# Fitting a minibinder to a charged and aromatic surface

How does a small protein make close contact with a surface that mixes positive charges, aromatic rings and exposed backbone? Each polar group it covers gives up water and needs a partner in exchange, while the rings call for a snug fit.

Our target, an antibiotic biosynthesis monooxygenase from a Dehalococcoidia bacterium, poses this problem. The site spans a helical stretch carrying K60, H64, R68, F72, R73 and H76, the loop from S77 to P88, and neighbouring strand residues such as F90. Every structure and binding effect described here is a computational prediction, not a measurement.

Target sequence: MFVATNKLRTKKGRGHELEERFQRRSGVEQQEGFLGFEMWKLENTFAHEEYLIVTRWESKKAHHLWTRSEAFRSAHSGPRPDFLEGHPEFGGYDVRAASAPKRSLSV

The starting binder, 81 residues long: SIVEKLIKIIEKKIKKLKNPKVKKFLYNQLEEVKNGEETDGFIEEIWFYGDDDDDEEEELMWEVMYLIEDLSEELEELKEQ

Here is the predicted structure of the unmutated complex.
Amino acid sequence: MFVATNKLRTKKGRGHELEERFQRRSGVEQQEGFLGFEMWKLENTFAHEEYLIVTRWESKKAHHLWTRSEAFRSAHSGPRPDFLEGHPEFGGYDVRAASAPKRSLSV
Amino acid sequence: SIVEKLIKIIEKKIKKLKNPKVKKFLYNQLEEVKNGEETDGFIEEIWFYGDDDDDEEEELMWEVMYLIEDLSEELEELKEQ
């Protein structure tokens, strides 16, 4: 399993505009090998707001194919958002260990 | 070599780009890959440099990014031999 992270920063008070942008469909959920998406907001920042965009994939190749898709390009085209500060910082991770809750409410 | 040919193609295409920030970013990424760094999804960083008023520039930018990732894959394959 491969995890892609993107660290994004917004101008103070404008983080909600980034959050709203990720409410729109990007087609990533329809990509082969896609396993999940989360957006994490860093707590206790002063000068900006900071987010980590986390996507999970069956393989590094699955993420790579997503970045070459028309859905990816469409999601990353158009007017540059004016609420962003700096440039994104990408992280690519090979998952070496994972666990889940031992007790489930469903069968 | 395939690596040398690919590097020359990438450099030619970067030279055709007009936006100096995009050119600098892509030259830096090319250099990192040549030094054995992985392309850690730098393609997702291009959002910072996108220009919706110049479709040809944007298309060339995407093409260069994909070629740099192809180079990174070629270099990784050579290490595994």

Each design is built from, and compared with, the best so far, which we call the working design. All mutations are in the binder.

## 1. E38->Q

E38, in a binder loop, forms a salt bridge with the target's K60. Given E38->Q, the model would expect essentially unaltered binding. The neutral glutamine only grazes K60, but the binder's D40 now rests against that lysine and may compensate. We keep E38.

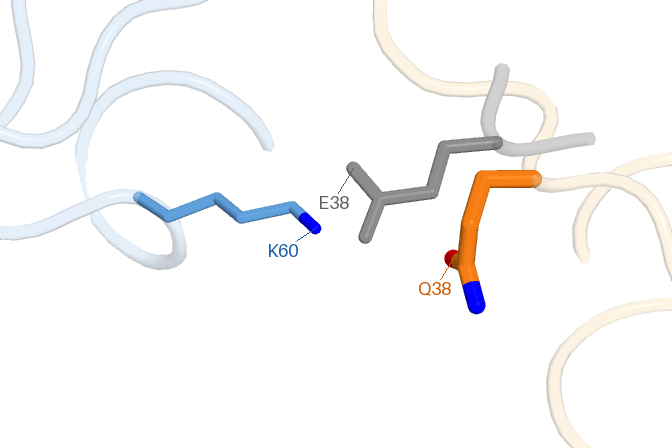
E38->Q beside the target's K60, with the old side chain gray, the new one orange and target residues blue. The close-ups each come from a single predicted structure, whose polar contacts are dashed; the text follows the consensus of the predictions, so the two can differ.

## 2. D70->Q

D70, on the binder's fourth helix, pairs with the target's R68. Taken alone, the D70->Q variant is predicted to bind less tightly than the working design. The model cannot place it reliably, but losing the negative charge opposite the arginine is a plausible cause. D70 stays.

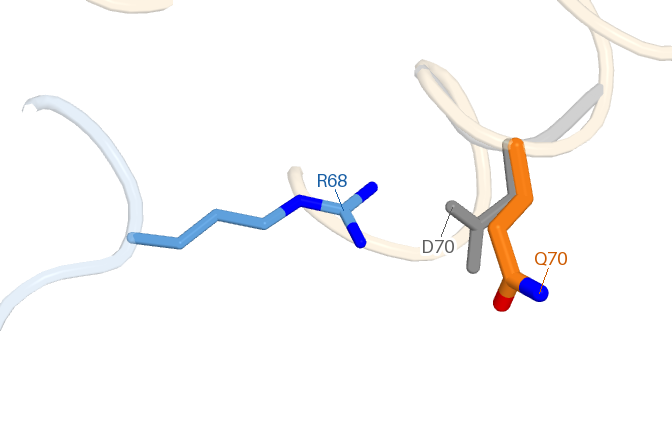
D70->Q and the target's R68, with the variant laid onto the earlier design's pose.

## 3. D40->Q, W47->R and E59->D

The binder's D40 lies against the target's F90, W47 on the third helix nestles among the target's R21, H76 and P81, and E59 bridges to the target's R73. The predicted outcome of mutating all three is a loss of binding, and we discard the set. No dependable pose emerges. Putting arginine beside R21 in place of a broad ring looks unfavorable, though any of the three could be responsible.

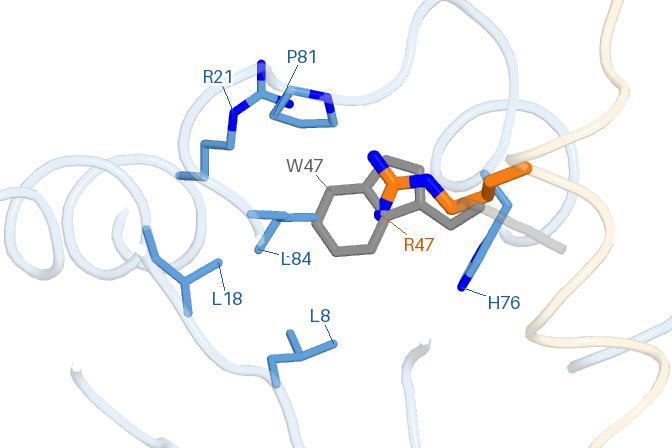
W47->R among the target's L8, L18, R21, H76, P81 and L84.

## 4. D52->N

D52, in a binder loop, sits against the target's G78 and P79. With D52->N, the model would expect about the same binding. The variant's pose is uncertain, so we can only suggest that a similarly shaped side chain serves here without the charge. The working design is unchanged.

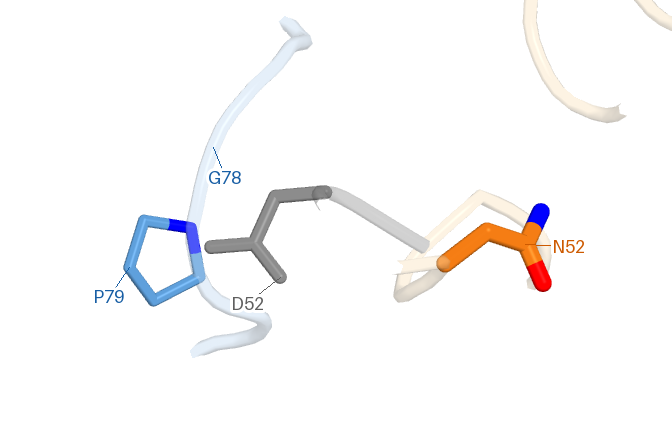
D52->N near the target's G78 and P79, overlaid on the earlier design's pose.

## 5. I43->K

I43, on the third helix, makes nonpolar contact with the target's T67 and F72. The I43->K variant may well bind more tightly than the working design, by the model's estimate.

Lysine still touches both residues and adds hydrogen bonds to the side chain and backbone of T67. Its hydrocarbon stem probably stands in for isoleucine while its amine reaches polar partners. That seems to outweigh the binder's E44 losing contact with the target's H63 and F90. K43 joins the working design.

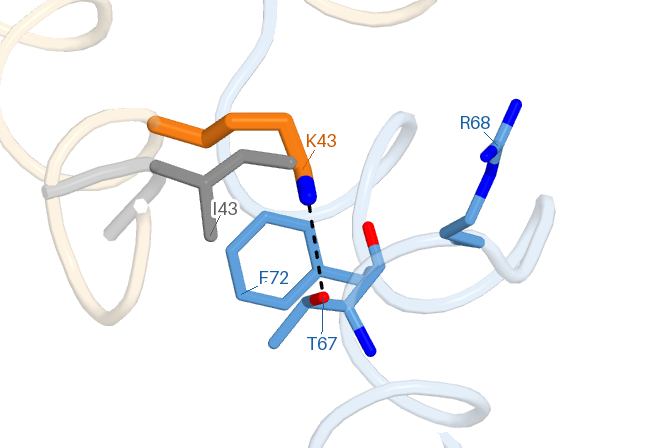
I43->K beside the target's T67, R68 and F72.

## 6. F48->G, G50->N and W62->F

The binder's F48 fits among the target's L8, R80, L84, G86, H87 and P88. G50 has no lasting contact, and W62 covers the target's F72, R73 and H76. The computed outcome of these mutations together is weaker binding.

G48 has only a backbone hydrogen bond to R80, and the smaller F62 no longer reaches F72. N50 gains hydrogen bonds to the backbone of G78 and R80, and the binder's E44 and E45 gain others, but these apparently cannot repay the lost ring contacts. None of the three is kept.

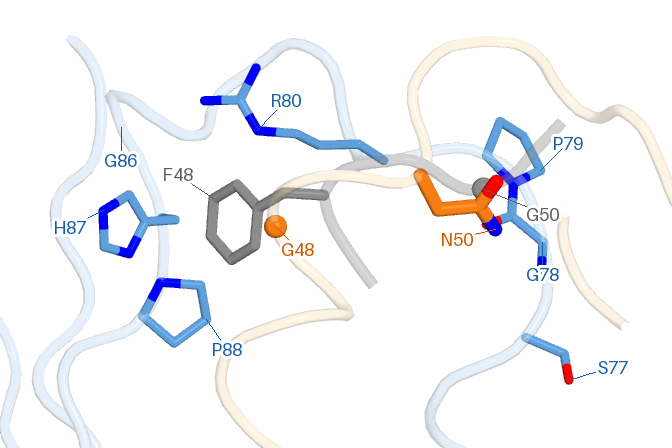
F48->G and G50->N along the target's S77 to R80 and G86 to P88.

## 7. D40->Q, W62->E and Y66->E

In the working design, D40 pairs with the target's K60 and touches F90, W62 lies over the target's F72, R73 and H76, and Y66 leans on the target's R68. Given these mutations, the model would expect greatly diminished binding. It finds no convincing arrangement for the complex. Removing two rings and a salt bridge may simply be too much, but their shares cannot be separated. We drop all three.

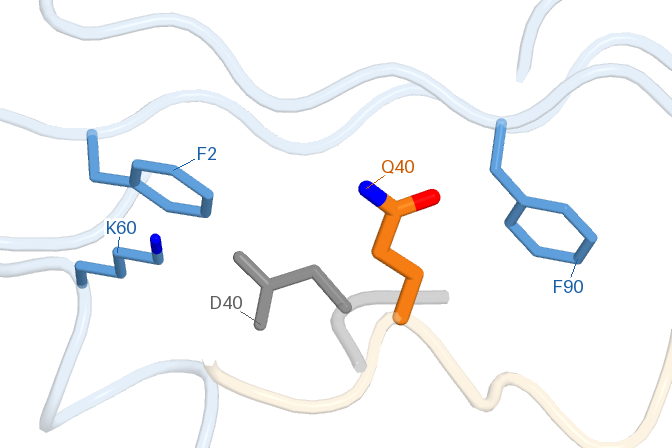
D40->Q with the target's F2, K60 and F90.

## 8. Y49->E

Y49, on the third helix, rests on the target's H87. On its own, Y49->E is predicted to make the binder hold far less tightly. With no trustworthy pose, the reason is a guess: glutamate may be a poor substitute for a ring against histidine, particularly in an already acidic binder. Y49 remains.

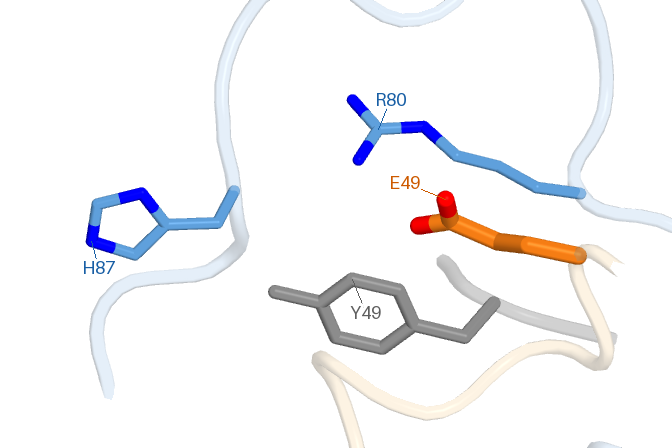
Y49->E near the target's R80 and H87.

## 9. E58->I

E58, on the fourth helix, hydrogen bonds to the target's S77 and the backbone of G78. The predicted outcome of E58->I is no real change in binding. Isoleucine makes neither bond and merely brushes the target's R73, while the binder's D52 slips off G78. Those bonds may be worth little because water can replace them. We do not adopt the mutation.

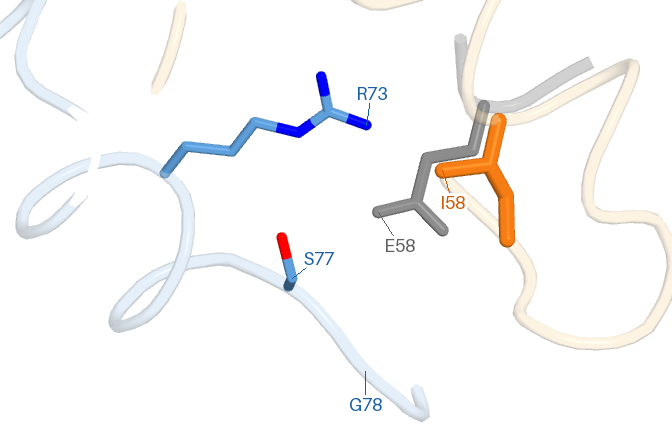
E58->I with the target's R73, S77 and G78.

## 10. E58->Q, Y66->D and E69->D

All three positions lie on the fourth helix. E58 bonds to the target's S77 and G78, Y66 touches the target's R68, and E69 contacts the target's H64 and forms a salt bridge with R68. Given this trio, the model would expect improved binding.

Q58 scarcely reaches the target's R73, D66 makes a backbone hydrogen bond with R68, and D69 keeps the H64 contact without the salt bridge. The binder's K43 also loses its bond to the T67 side chain. Short acids may suit the surroundings of R68, but the contacts do not clearly explain the gain, and no single mutation can claim it. All three enter the working design.

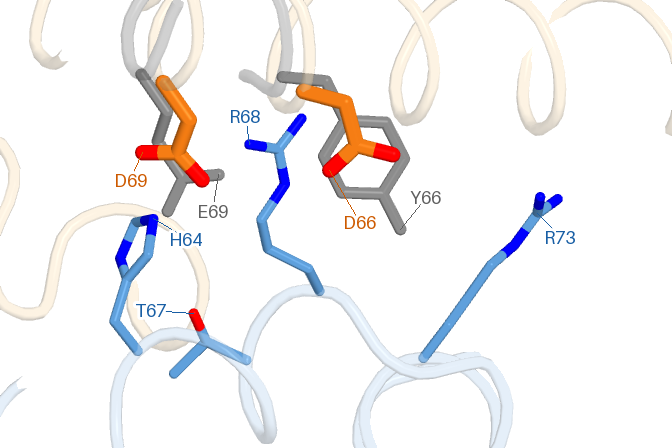
E69->D and Y66->D facing the target's H64, T67, R68 and R73.

## 11. K43->I, Y49->Q and D69->M

K43 bonds to the backbone of the target's T67 and touches T67 and F72, close to the like charge of R68. Y49 meets the target's H87, and D69 its H64. This variant is predicted to bind much less tightly than the working design, and its placement is unresolved. Designs 5 and 8 make the changes at 43 and 49 reasonable suspects, without clearing M69. The set is rejected.

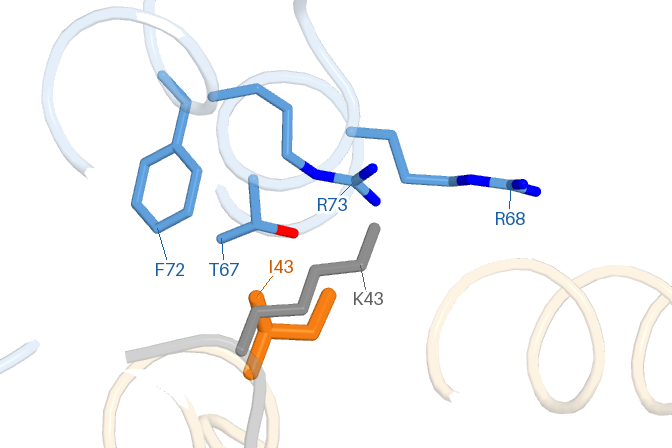
K43->I among the target's T67, R68, F72 and R73.

## 12. E44->M

E44, on the third helix, now lies against the target's F72 and H76. The computed outcome of E44->M is a large loss of binding. Methionine trades F72 for the target's N6 and L8 while retaining H76, and the binder's W47 gains a hydrogen bond to the H76 backbone. These contacts do not account for the drop, though glutamate's charge may matter on such a basic surface. E44 stays.

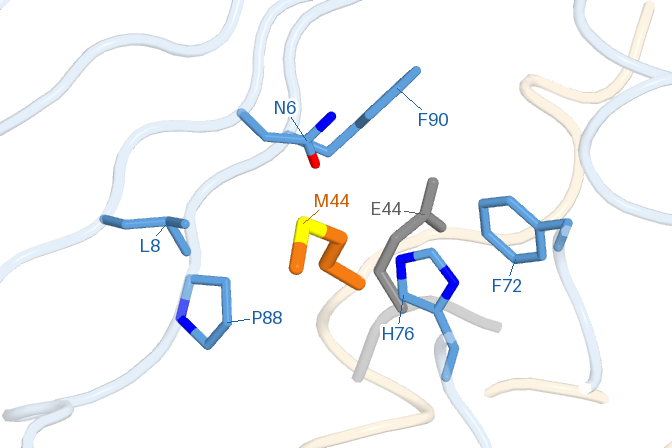
E44->M surrounded by the target's N6, L8, F72, H76, P88 and F90.

## 13. K43->G

K43 reaches across the target's F72 to bond with the T67 backbone. Given K43->G, the model would expect sharply diminished binding. No reliable pose results, but glycine has neither stem nor amine to offer, and may also loosen the binder's helix. We retain lysine.

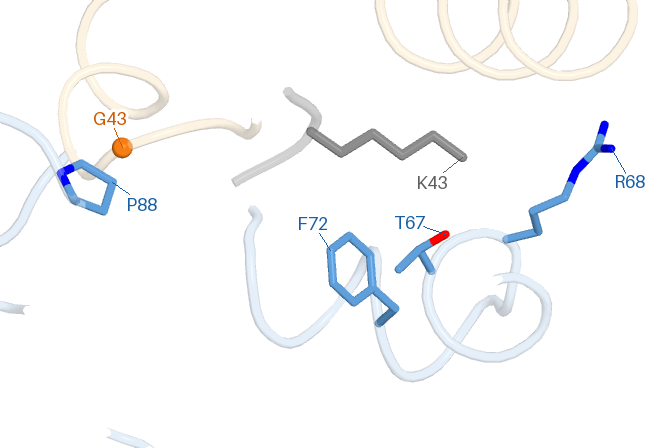
K43->G near the target's T67, R68, F72 and P88, overlaid on the earlier design's pose.

## 14. F48->N

F48 currently contacts the target's R80, G86 and H87. Taken alone, the F48->N variant is expected to bind far less tightly. Asparagine bonds instead to the backbone of the target's F90, and the binder's E44 to N6. Meanwhile the binder's W47, Y49 and D52 lose their contacts with P81, H87 and P79, respectively. The phenyl ring seems to seat this whole stretch against the target loop, so it stays.

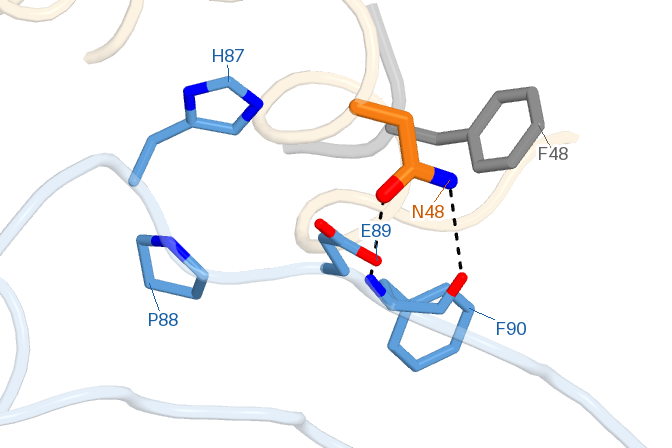
F48->N by the target's H87, P88, E89 and F90, with the old binder laid onto the new pose.

## 15. K43->E

K43 contacts the target's T67 and F72, with its positive charge near the target's R68. The predicted outcome of reversing that charge with K43->E is a large loss, and the pose is uncertain. An acid beside arginine sounds attractive, but glutamate cannot donate a hydrogen bond to a backbone carbonyl. Isoleucine and glycine lack a side-chain donor too, which may explain the preference for lysine. K43 is kept.

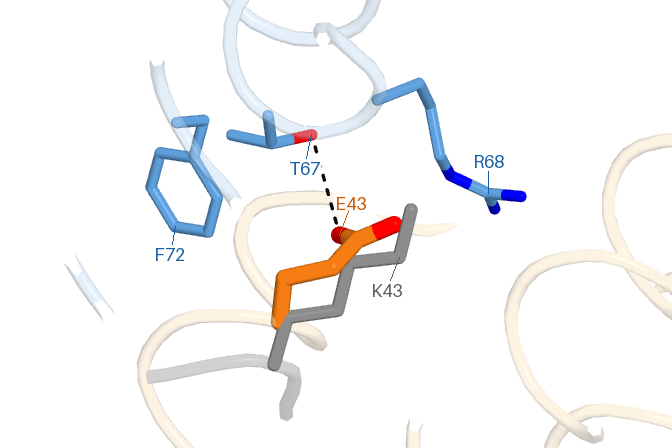
K43->E next to the target's T67, R68 and F72.

## 16. E45->T

E45, on the third helix, makes only glancing contact with the target's H87 and P88. Given E45->T, the model would expect greatly improved binding.

Threonine sits against H87 and hydrogen bonds to it. The binder's E44 now touches P88, and W47 and D52 bond to the backbone of H76 and R80, respectively, although K43 packs less against T67. A short side chain with a well-placed hydroxyl probably lets the helix settle against the target loop. T45 joins the working design.

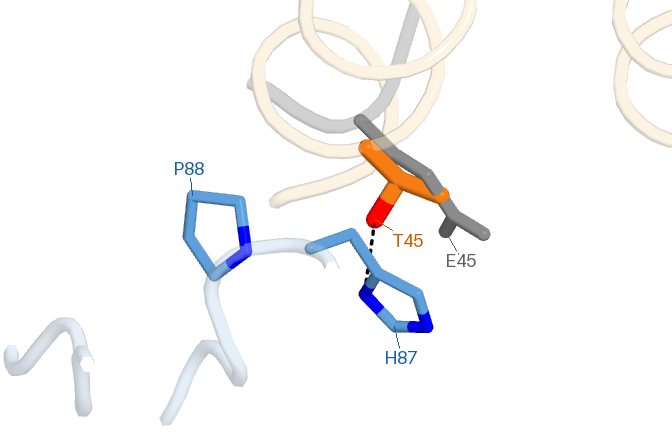
E45->T beside the target's H87 and P88.

## 17. E38->Q, F48->M and E59->V

E38 and E59 form salt bridges with the target's K60 and R73. F48 fits among the target's R80, L84, G86, H87 and P88, with a backbone hydrogen bond to R80. Together, the mutations give a variant predicted to bind much less tightly.

Both bridges disappear, M48 touches only H87, and the binder's T45 loses its hold on that histidine. E38->Q was neutral earlier, so suspicion falls on 48 and 59, though neither is isolated here. We discard the set.

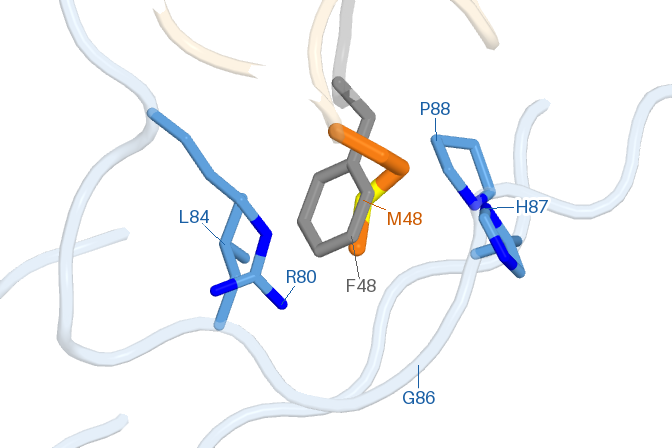
F48->M among the target's R80, L84, G86, H87 and P88.

## 18. Y49->W

Y49 shares the target's H87 with the binder's T45. The modelled outcome of Y49->W is weaker binding. Tryptophan hardly meets H87, and T45 loses its hydrogen bond there. Since glutamate also fared poorly, this position seems to need a ring of suitable size. Tyrosine remains.

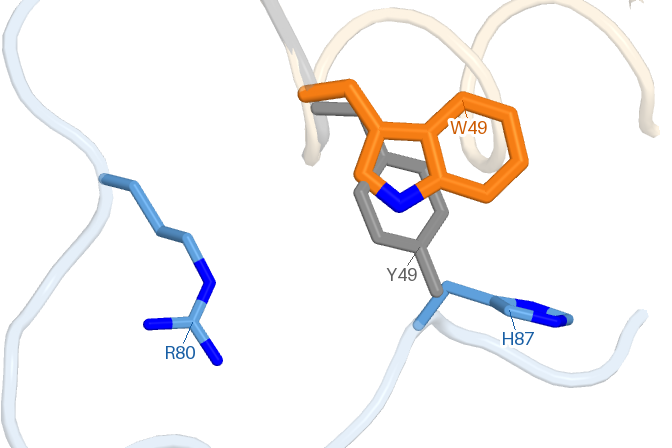
Y49->W near the target's R80 and H87.

## 19. F48->Q

F48 spans the target's loop, touching R80, L84, G86, H87 and P88. Given F48->Q, the model would expect diminished binding. Glutamine keeps only H87, while the binder's T45 comes off H87 and E44 off P88. New contacts elsewhere, including the binder's W47 with R21 and D51 with the G78 backbone, apparently fall short. Like glycine, asparagine and methionine, glutamine seems unable to supply the broad, flat surface this loop accommodates. F48 stays.

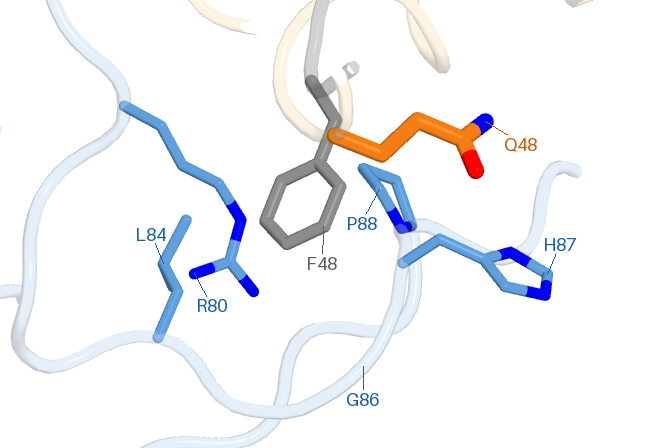
F48->Q with the target's R80, L84, G86, H87 and P88.

## The resulting binder

The best overall is design 16, carrying I43->K, E45->T, E58->Q, Y66->D and E69->D. Its interface is modelled with confidence, and it is predicted to bind far better than the starting design.

Final sequence: SIVEKLIKIIEKKIKKLKNPKVKKFLYNQLEEVKNGEETDGFKETIWFYGDDDDDEEQELMWEVMDLIDDLSEELEELKEQ

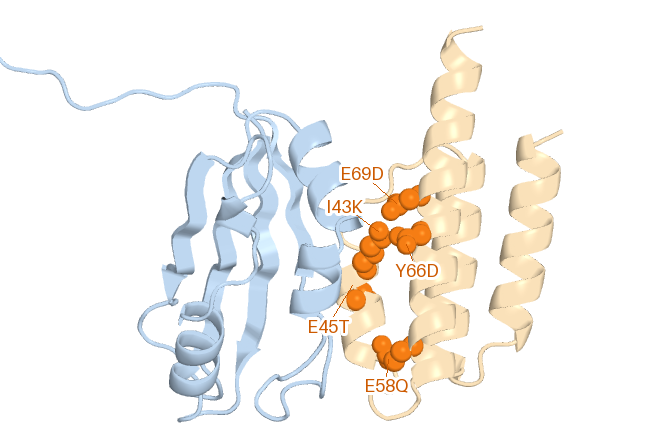
The final complex, with the target pale blue, the binder pale orange and side chains that differ from the start as orange spheres.

## What this target wants

The predictions favor an aromatic center on the binder: phenylalanine at 48 in the target's R80 to P88 loop, and tyrosine at 49 against H87. Tryptophans at 47 and 62 cover the target's H76 and its neighbours, though both were changed only in combination with other mutations.

Beside these rings, the model prefers precisely placed polar groups: threonine at 45 for the target's H87, lysine at 43 for the T67 backbone, and glutamate over methionine at 44.

Around the edge, the favored design sets acids against positive charges. The binder's D69, D70 and E73 pair with the target's R68, E59 with R73, and E38 and D40 with K60. D70 has the clearest individual support, while positions 38, 52 and 58 tolerate the single substitutions tried.

The predictions argue against replacing the ring at 48, enlarging or removing the one at 49, neutralizing 70, or putting glycine or an acid at 43. Even on this basic surface, added negative charge appears to be no substitute for a fitted ring or a well-aimed hydrogen bond.